Designing an antibody Fv against a DUF86 domain-containing protein from Cellulomonadaceae

Target sequence: MQRDRLFVTGMVDACVRIVHLTDGRDVTELERTPTEREALLWNFTVPGEAANQVSDDLRAAHPDVPWRHATSLRNRIVHGYWAIELDVLVSTARQVVPDMLERLRRAFAALDR

Starting Fv, with heavy chain (HC) and light chain (LC) each numbered sequentially: VH: EVQLVQSGAEVKKPGESLKISCKGSGYDDSYARYHWVRQAPGQRLEWMGSIIIILKKTAYNQKFKDRFVFSLDTSVSTAYLQISSLKAEDTAVYYCARDDDEGLAYWGQGTTVTVSS VL: DIQMTQSPSSVSASVGDRVTITCSASQGIGKYLNWYQQKPGKAPKLLIYHASSLESGVPSRFSGSGSGTDFTLTISSLQPEDFATYYCQYGKPSSSTFGGGTKLEIK

Predicted structure:
Amino acid sequence: MQRDRLFVTGMVDACVRIVHLTDGRDVTELERTPTEREALLWNFTVPGEAANQVSDDLRAAHPDVPWRHATSLRNRIVHGYWAIELDVLVSTARQVVPDMLERLRRAFAALDR
Amino acid sequence: EVQLVQSGAEVKKPGESLKISCKGSGYDDSYARYHWVRQAPGQRLEWMGSIIIILKKTAYNQKFKDRFVFSLDTSVSTAYLQISSLKAEDTAVYYCARDDDEGLAYWGQGTTVTVSS
Amino acid sequence: DIQMTQSPSSVSASVGDRVTITCSASQGIGKYLNWYQQKPGKAPKLLIYHASSLESGVPSRFSGSGSGTDFTLTISSLQPEDFATYYCQYGKPSSSTFGGGTKLEIK
């Protein structure tokens, strides 16, 4: 229970940072700003690692959270160093992360009760 | 293990359309891509492009941007290649493949397309 | 766009020979280079990824080397089942190119 709260909080914080890092920045800008690009990469690994660590009970209670999608992207970043593509990261930040963040916030609220 | 099974051979006339299917199994990697690779008789492999499963985001080789359309039906784990306005030079074997983050580790058996009058 | 040039286009060799195939990129591609084997009527098979990493189940007589623009596939002791066409690939997932192929034939 306390471990699940820690992991979900970390996922929420990382998702907030991902949204911020890609707000108003396109792929071309991120190619030219290595600090922001590296921060974006790091913040994508946090939800994937946390999704591996949350309890089976939490996953079962919140099946609408895309636990496996977060894990899949983290695995590509960690193992696919040679194939990291900014346009995939930016597209994920815009198409997947906002909805995931909303669902994670609901899961956090349920844990807080 | 990932397995890819493609639809059967097609014989078509110039100007017709076709849609090749590639049914995958073992696709628990949401960020995998289906790739399409063409090989005309006696010729080299040509990478046509890819589509990312979760995003449905396409990347096309510039040569194949106009008449070739990639799509997915994730409910049945199937990728599609649609070719419109077929030409004789479209005669080839069309492969689907999936990457495993490193290279094209998994290949379909190929679909032979013959376009002749 | 990156062009991949393979050399030679064909080679005749005997069982037990050492065979070397080269692949050159028109510009630097780091280690984004893969090698495939293709037998007639069959789909290609991944042999080497990231220039030098051996795919699971591929015999250790196959090796790859190089980075940047120049890459080599070596078969240290040719076996009867190795007669095939070999392709290099610039393997960036969103922008990929195959080489022209090298046909390896029995002498």
């Amino acid at each position: 229970m306390q471990r699940d709260r820690l992991f979900v909080t970390g996922m929420v914080d990382a998702c907030v940072r991902i949204v911020h890092l890609t707000d108003g920045r396109d792929v071309t800008e991120l190619e030219r700003t290595p600090t922001e690009r590296e921060a974006l990469l790091w913040n994508f690994t946090v939800p994937g690692e946390a999704a591996n660590q949350v309890s089976d009970d939490l996953r079962a209670a919140h099946p609408d959270v895309p636990w496996r999608h977060a894990t899949s992207l983290r695995n590509r970043i960690v193992h696919g160093y040679w194939a990291i593509e900014l346009d995939v990261l930016v597209s994920t930040a815009r198409q997947v992360v906002p909805d995931m963040l909303e669902r994670l916030r609901r899961a956090f609220a349920a844990l807080d009760r | 293990e990932v397995q890819l099974v493609q639809s059967g051979a097609e014989v078509k006339k110039p100007g017709e359309s076709l849609k090749i299917s590639c049914k995958g199994s073992g696709y628990d990697d949401s960020y995998a891509r289906y790739h399409w690779v063409r090989q005309a008789p006696g010729q080299r492999l040509e990478w046509m492009g890819s589509i990312i499963i979760i995003l449905k985001k396409t990347a096309y080789n510039q040569k194949f941007k106009d008449r070739f359309v990639f799509s997915l039906d994730t409910s049945v784990s199937t990728a599609y290649l649609q070719i419109s306005s077929l030409k004789a030079e479209d005669t080839a074997v069309y492969y689907c493949a999936r990457d495993d983050d490193e290279g094209l580790a998994y290949w379909g058996q190929g679909t032979t397309v013959t376009v002749s009058s | 766009d990156i062009q991949m040039t393979q050399s030679p286009s064909s080679v005749s060799a005997s069982v037990g020979d050492r065979v070397t195939i080269t692949c050159s990129a028109s510009q630097g591609i780091g280690k984004y280079l893969n090698w495939y084997q293709q037998k007639p009527g069959k789909a290609p098979k991944l042999l080497i990824y990231h220039a030098s990493s051996l795919e699971s189940g591929v015999p250790s007589r196959f090796s790859g080397s190089g980075s940047g623009t120049d890459f080599t596939l070596t078969i240290s002791s040719l076996q009867p089942e190795d007669f095939a066409t070999y392709y290099c690939q610039y393997g960036k997932p969103s922008s990929s190119t195959f080489g022209g192929g090298t046909k390896l034939e029995i002498k």

The structures and binding effects described here are a prediction model's best guesses, not measurements.

Is the HC Y31F/D100S candidate predicted to be an improvement or a regression over the starting design, our first baseline?

Result: An improvement, and both mutations are kept. HC F31 gives up the tyrosine's hydrogen bond to target T92 but still lies against that residue, L73 and R76, and now reaches H69 and W82. HC D100 only grazed target R76, whereas the serine's backbone hydrogen-bonds to it. Either change could be responsible.

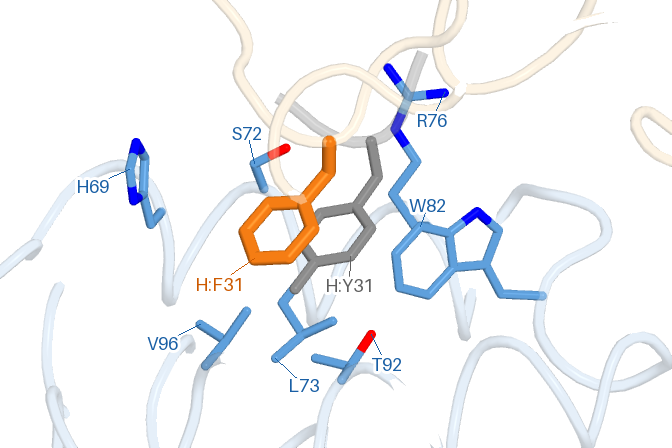
HC Y31F beside target H69, L73, R76, W82 and T92, with the old side chain gray, the new one orange and the target's residues blue. Here and below, any dashes link polar atoms that lie close in one sampled model; the discussion ignores those that don't recur across predictions.

What consequence does HC D101P/E102Y with LC Y32N have for predicted binding?

Result: It becomes stronger, making this the baseline. In CDR-H3, proline trades a hydrogen bond to target H79 for packing against R76 and H79, and tyrosine meets H79 and W82 where glutamate hardly engaged the target. LC N32 touches target W82 instead of G80, Y81 and I84, and LC Y49 and H50 join it. Surrounding the tryptophan with rings plausibly helps, though no mutation can take sole credit.

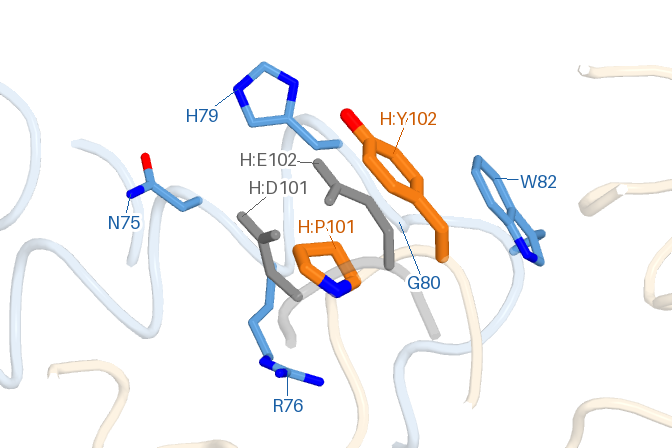
HC D101P/E102Y with target N75, R76, H79 and W82.

Does LC H50N strengthen the binder's modelled hold on the target?

Result: No, binding gets weaker. The histidine in CDR-L2 rested against target W82, which asparagine only brushes. HC Y102 and LC Y49 lose W82 too, suggesting that these rings support one another.

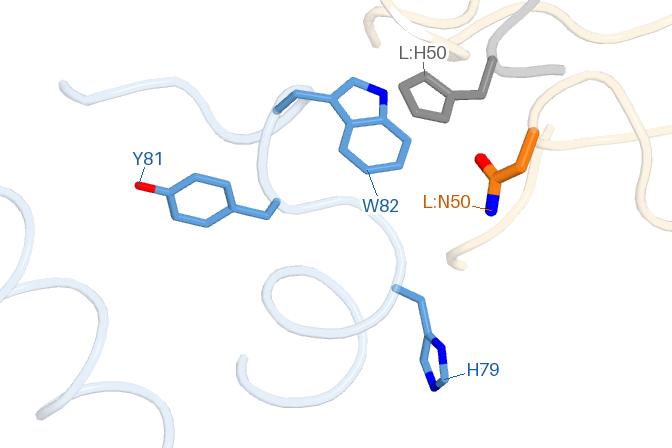
LC H50N near target H79, Y81 and W82.

Does HC S30V/D99Y/S100Y bring about stronger predicted binding than the baseline's?

Result: No, binding weakens greatly. HC S30 hydrogen-bonded to target H69 and S72, while HC D99 and S100 held target R76. The candidate cannot be placed reliably on the target, so its contacts are unknown. Losing polar anchors and adding bulk are both plausible causes.

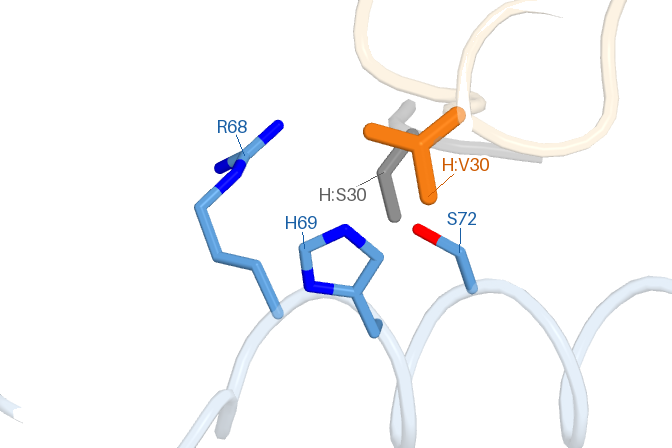
HC S30V with target R68, H69 and S72.

Is HC S100R expected to improve on the baseline or fall behind it?

Result: It falls far behind. The backbone hydrogen bonds from HC positions 99 and 100 to target R76 both disappear, and the new arginine hardly makes contact. A long, positive side chain is probably unwelcome beside the target's own arginine.

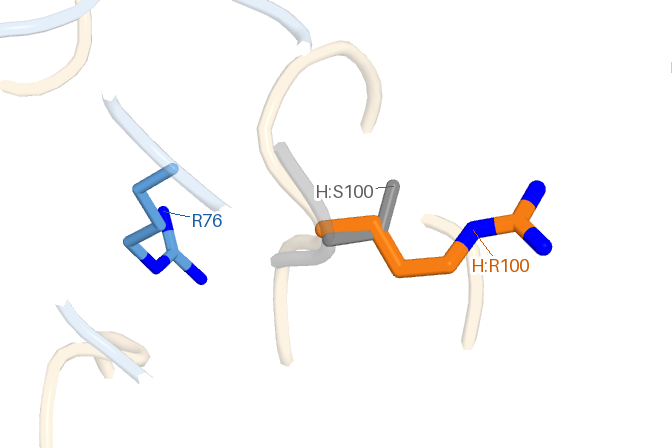
HC S100R next to target R76.

What does HC I52M with LC S94Y do to computed binding?

Result: It becomes much weaker. Methionine touches target V88 just as isoleucine did. In CDR-L3, serine hydrogen-bonded to target E85 through both backbone and side chain, whereas tyrosine merely leans on it. Depriving a carboxylate of its donors is a likely cost, although the methionine may contribute.

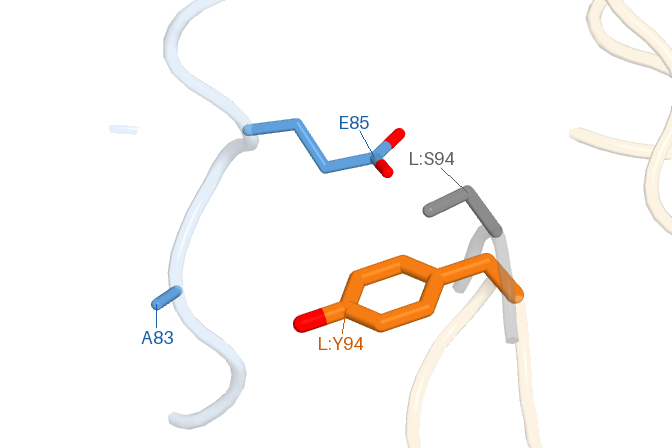
LC S94Y with target A83 and E85.

Does HC S100D tighten the predicted grip on the target?

Result: No, binding stays roughly where it was, and serine remains. Restoring aspartate loses the backbone hydrogen bond to target R76 at no evident cost. This hints that HC Y31F supplied the first candidate's gain, though the surrounding loop has since changed.

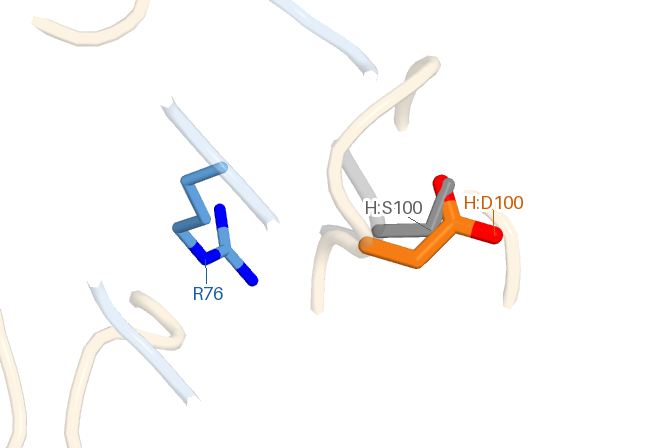
HC S100D beside target R76.

Does HC F31L give stronger modelled binding than the baseline?

Result: No, it is far weaker. The phenylalanine in CDR-H1 spans target H69, S72, L73, R76 and T92, while leucine reaches only L73 and R76. Being hydrophobic is apparently not enough: this helical surface seems to need a broad ring.

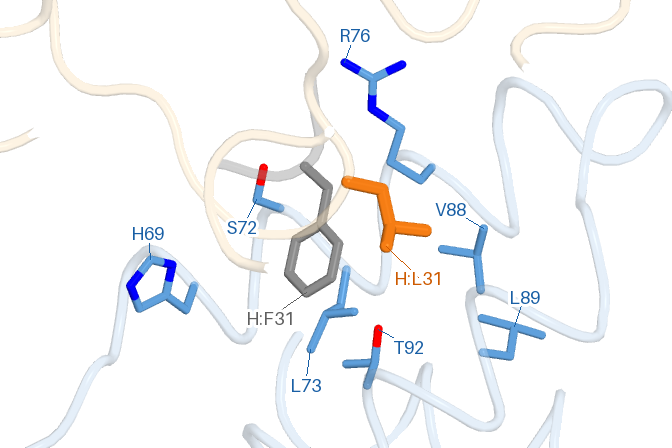
HC F31L among target H69, S72, L73, R76 and T92.

For predicted binding, is HC K57Y a step forward or back?

Result: A step back. The lysine in CDR-H2 forms a salt bridge with target D87. Tyrosine offers a neutral hydrogen bond instead, which suggests that the charge itself matters. HC I54 also loses touch with target V96.

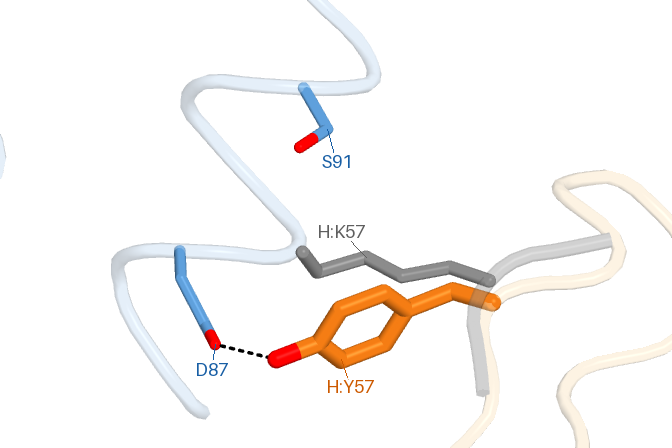
HC K57Y with target D87 and S91.

What effect is HC D99A expected to have on binding?

Result: Binding becomes much weaker. Aspartate held target R76 by a salt bridge and a backbone hydrogen bond, while alanine makes no lasting contact. HC P101 also comes away from target R76 and H79, so the acid probably anchors this part of CDR-H3.

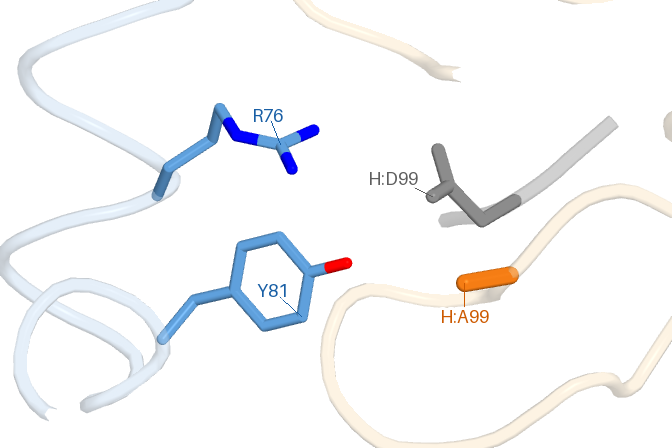
HC D99A near target R76 and Y81.

Does HC R33E with LC S94T strengthen the computed hold?

Result: No, it gets much weaker. HC R33 paired with target E85 but sat close to the positive R76. Glutamate pairs with R76 instead and hydrogen-bonds to target Y81 and W82, which looks attractive. Yet E85 loses its salt bridge and, with LC T94, its backbone hydrogen bond, while HC D99 loses its backbone bond to R76. The new contacts seem unable to repay those losses.

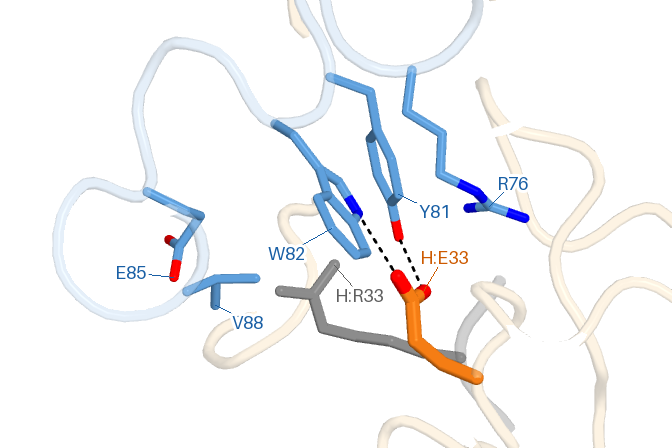
HC R33E with target R76, Y81, W82 and E85.

Is HC R33S with LC N32G predicted to bind more strongly than the baseline?

Result: No, binding weakens. Neither small replacement keeps hold of the target, so the salt bridge to target E85 and the asparagine's contact with W82 vanish. HC Y102, LC Y49 and LC H50 also leave W82, the latter two moving to target Y81. Either disruption could explain the decline.

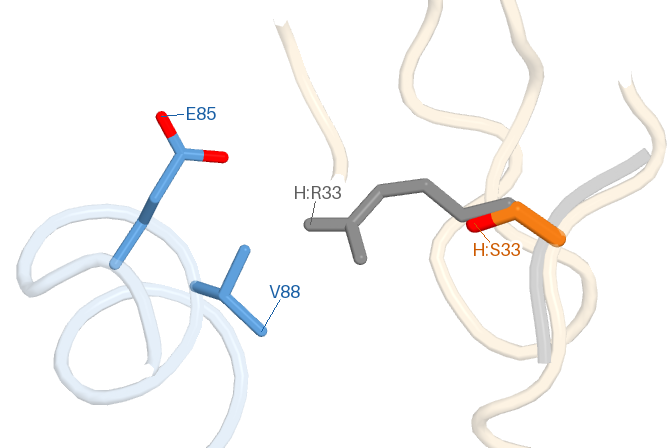
HC R33S near target E85 and V88.

Is HC I52L a modelled improvement or a regression?

Result: An improvement, and it joins the baseline. Both isomers rest against target V88, but with leucine present, HC F31 reaches V88 as well. Moving the branch farther from the backbone may let the two side chains fit better around the valine.

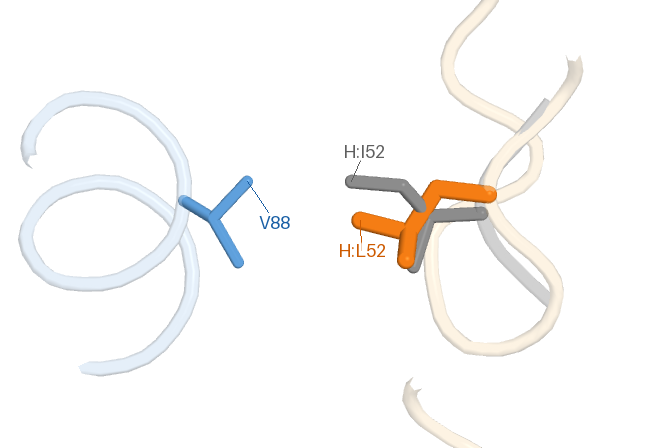
HC I52L against target V88.

What consequence does HC D29Y have for predicted binding?

Result: It becomes far weaker. The aspartate in CDR-H1 formed another salt bridge to target R76, whereas tyrosine only skims target S72. New hydrogen bonds from HC F31 and Y102 do not make up for it. As with HC D99, R76 appears to want an acid here.

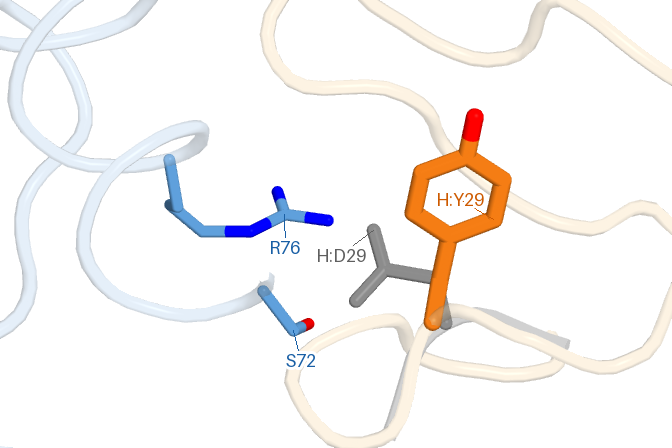
HC D29Y with target S72 and R76.

Does HC S30L with LC Y49N/P93Y strengthen the expected hold on the target?

Result: No, it gets much weaker. HC L30 touches target H69 without serine's hydrogen bond. LC N49, in the framework, loses target W82, and LC Y93 makes only glancing contacts where proline fitted against target A83 and E85. The Fv settles in a different position, breaking the salt bridge from HC R33 to E85. The blame cannot be apportioned.

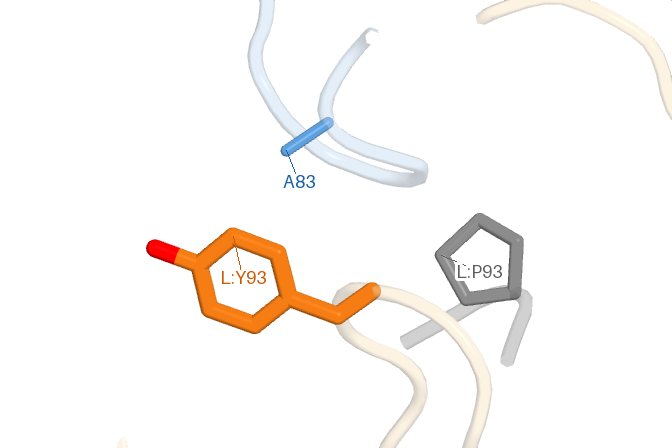
LC P93Y near target A83, with the old binder laid onto the new pose.

Does HC L52I/S100N/Y102W bring about stronger computed binding?

Result: No, binding weakens. Each replacement keeps its predecessor's partners: target V88 for HC I52, R76 for HC N100, and H79 and W82 for HC W102. However, HC F31 loses V88. Undoing the favorable leucine could be enough to explain this, leaving the other two mutations unresolved.

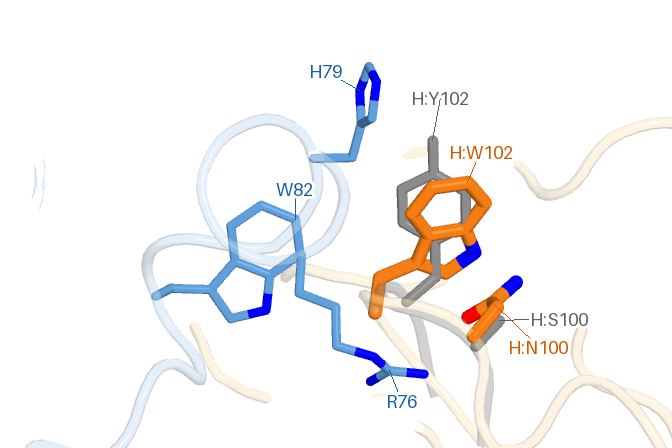
HC S100N/Y102W with target R76, H79 and W82.

Is HC F31I/R33N/P101E predicted to be an improvement or a regression over the baseline?

Result: A large regression. HC I31 falls short of target V88 and T92, and HC N33 cannot maintain the salt bridge to target E85. HC E101 keeps the proline's partners and adds target N75, but the Fv repositions and HC S30 loses target H69. The outcome fits the earlier losses at HC positions 31 and 33 without isolating either.

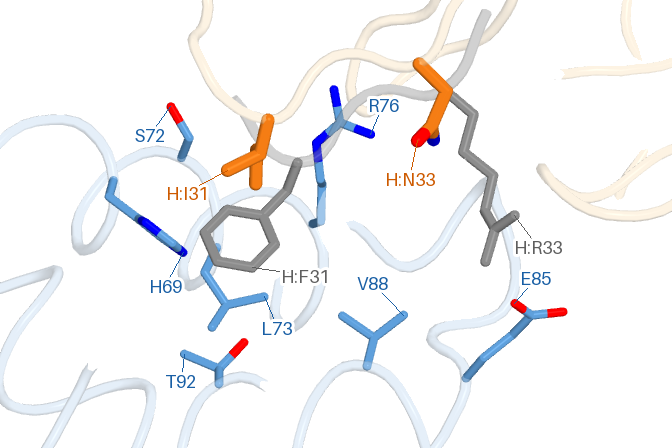
HC F31I/R33N with target H69, L73, R76, E85, V88 and T92.

The best design overall carries HC Y31F/I52L/D100S/D101P/E102Y and LC Y32N. It is predicted to bind far better than the starting design, with a confidently modelled interface.

Final sequence: VH: EVQLVQSGAEVKKPGESLKISCKGSGYDDSFARYHWVRQAPGQRLEWMGSILIILKKTAYNQKFKDRFVFSLDTSVSTAYLQISSLKAEDTAVYYCARDSPYGLAYWGQGTTVTVSS VL: DIQMTQSPSSVSASVGDRVTITCSASQGIGKNLNWYQQKPGKAPKLLIYHASSLESGVPSRFSGSGSGTDFTLTISSLQPEDFATYYCQYGKPSSSTFGGGTKLEIK

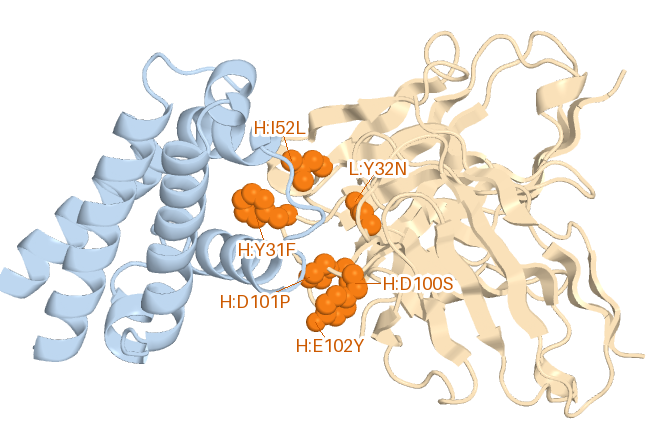
The whole final complex, with the target pale blue, the binder pale orange and side chains that differ from the start as orange spheres.

So what does this target want? The predictions favor acids at HC 29 and 99 to hold target R76, and lysine at HC 57 opposite target D87. On the helical patch around target L73, V88 and T92, they favor phenylalanine at HC 31, with leucine at HC 52 beside it. Around target H79 and W82, they favor a cluster of rings: HC P101 and Y102 with LC Y49 and H50, accompanied by LC N32.

With less certainty, since these positions changed only in combinations, they favor HC R33 and LC S94 as partners for target E85, LC P93 alongside, and HC S30 hydrogen-bonding to target H69. HC 100 accepts serine or aspartate. The changes to avoid are arginine at HC 100, an aliphatic side chain at HC 31, breaking up the rings around W82, and giving away a salt bridge, even when new contacts appear in its place.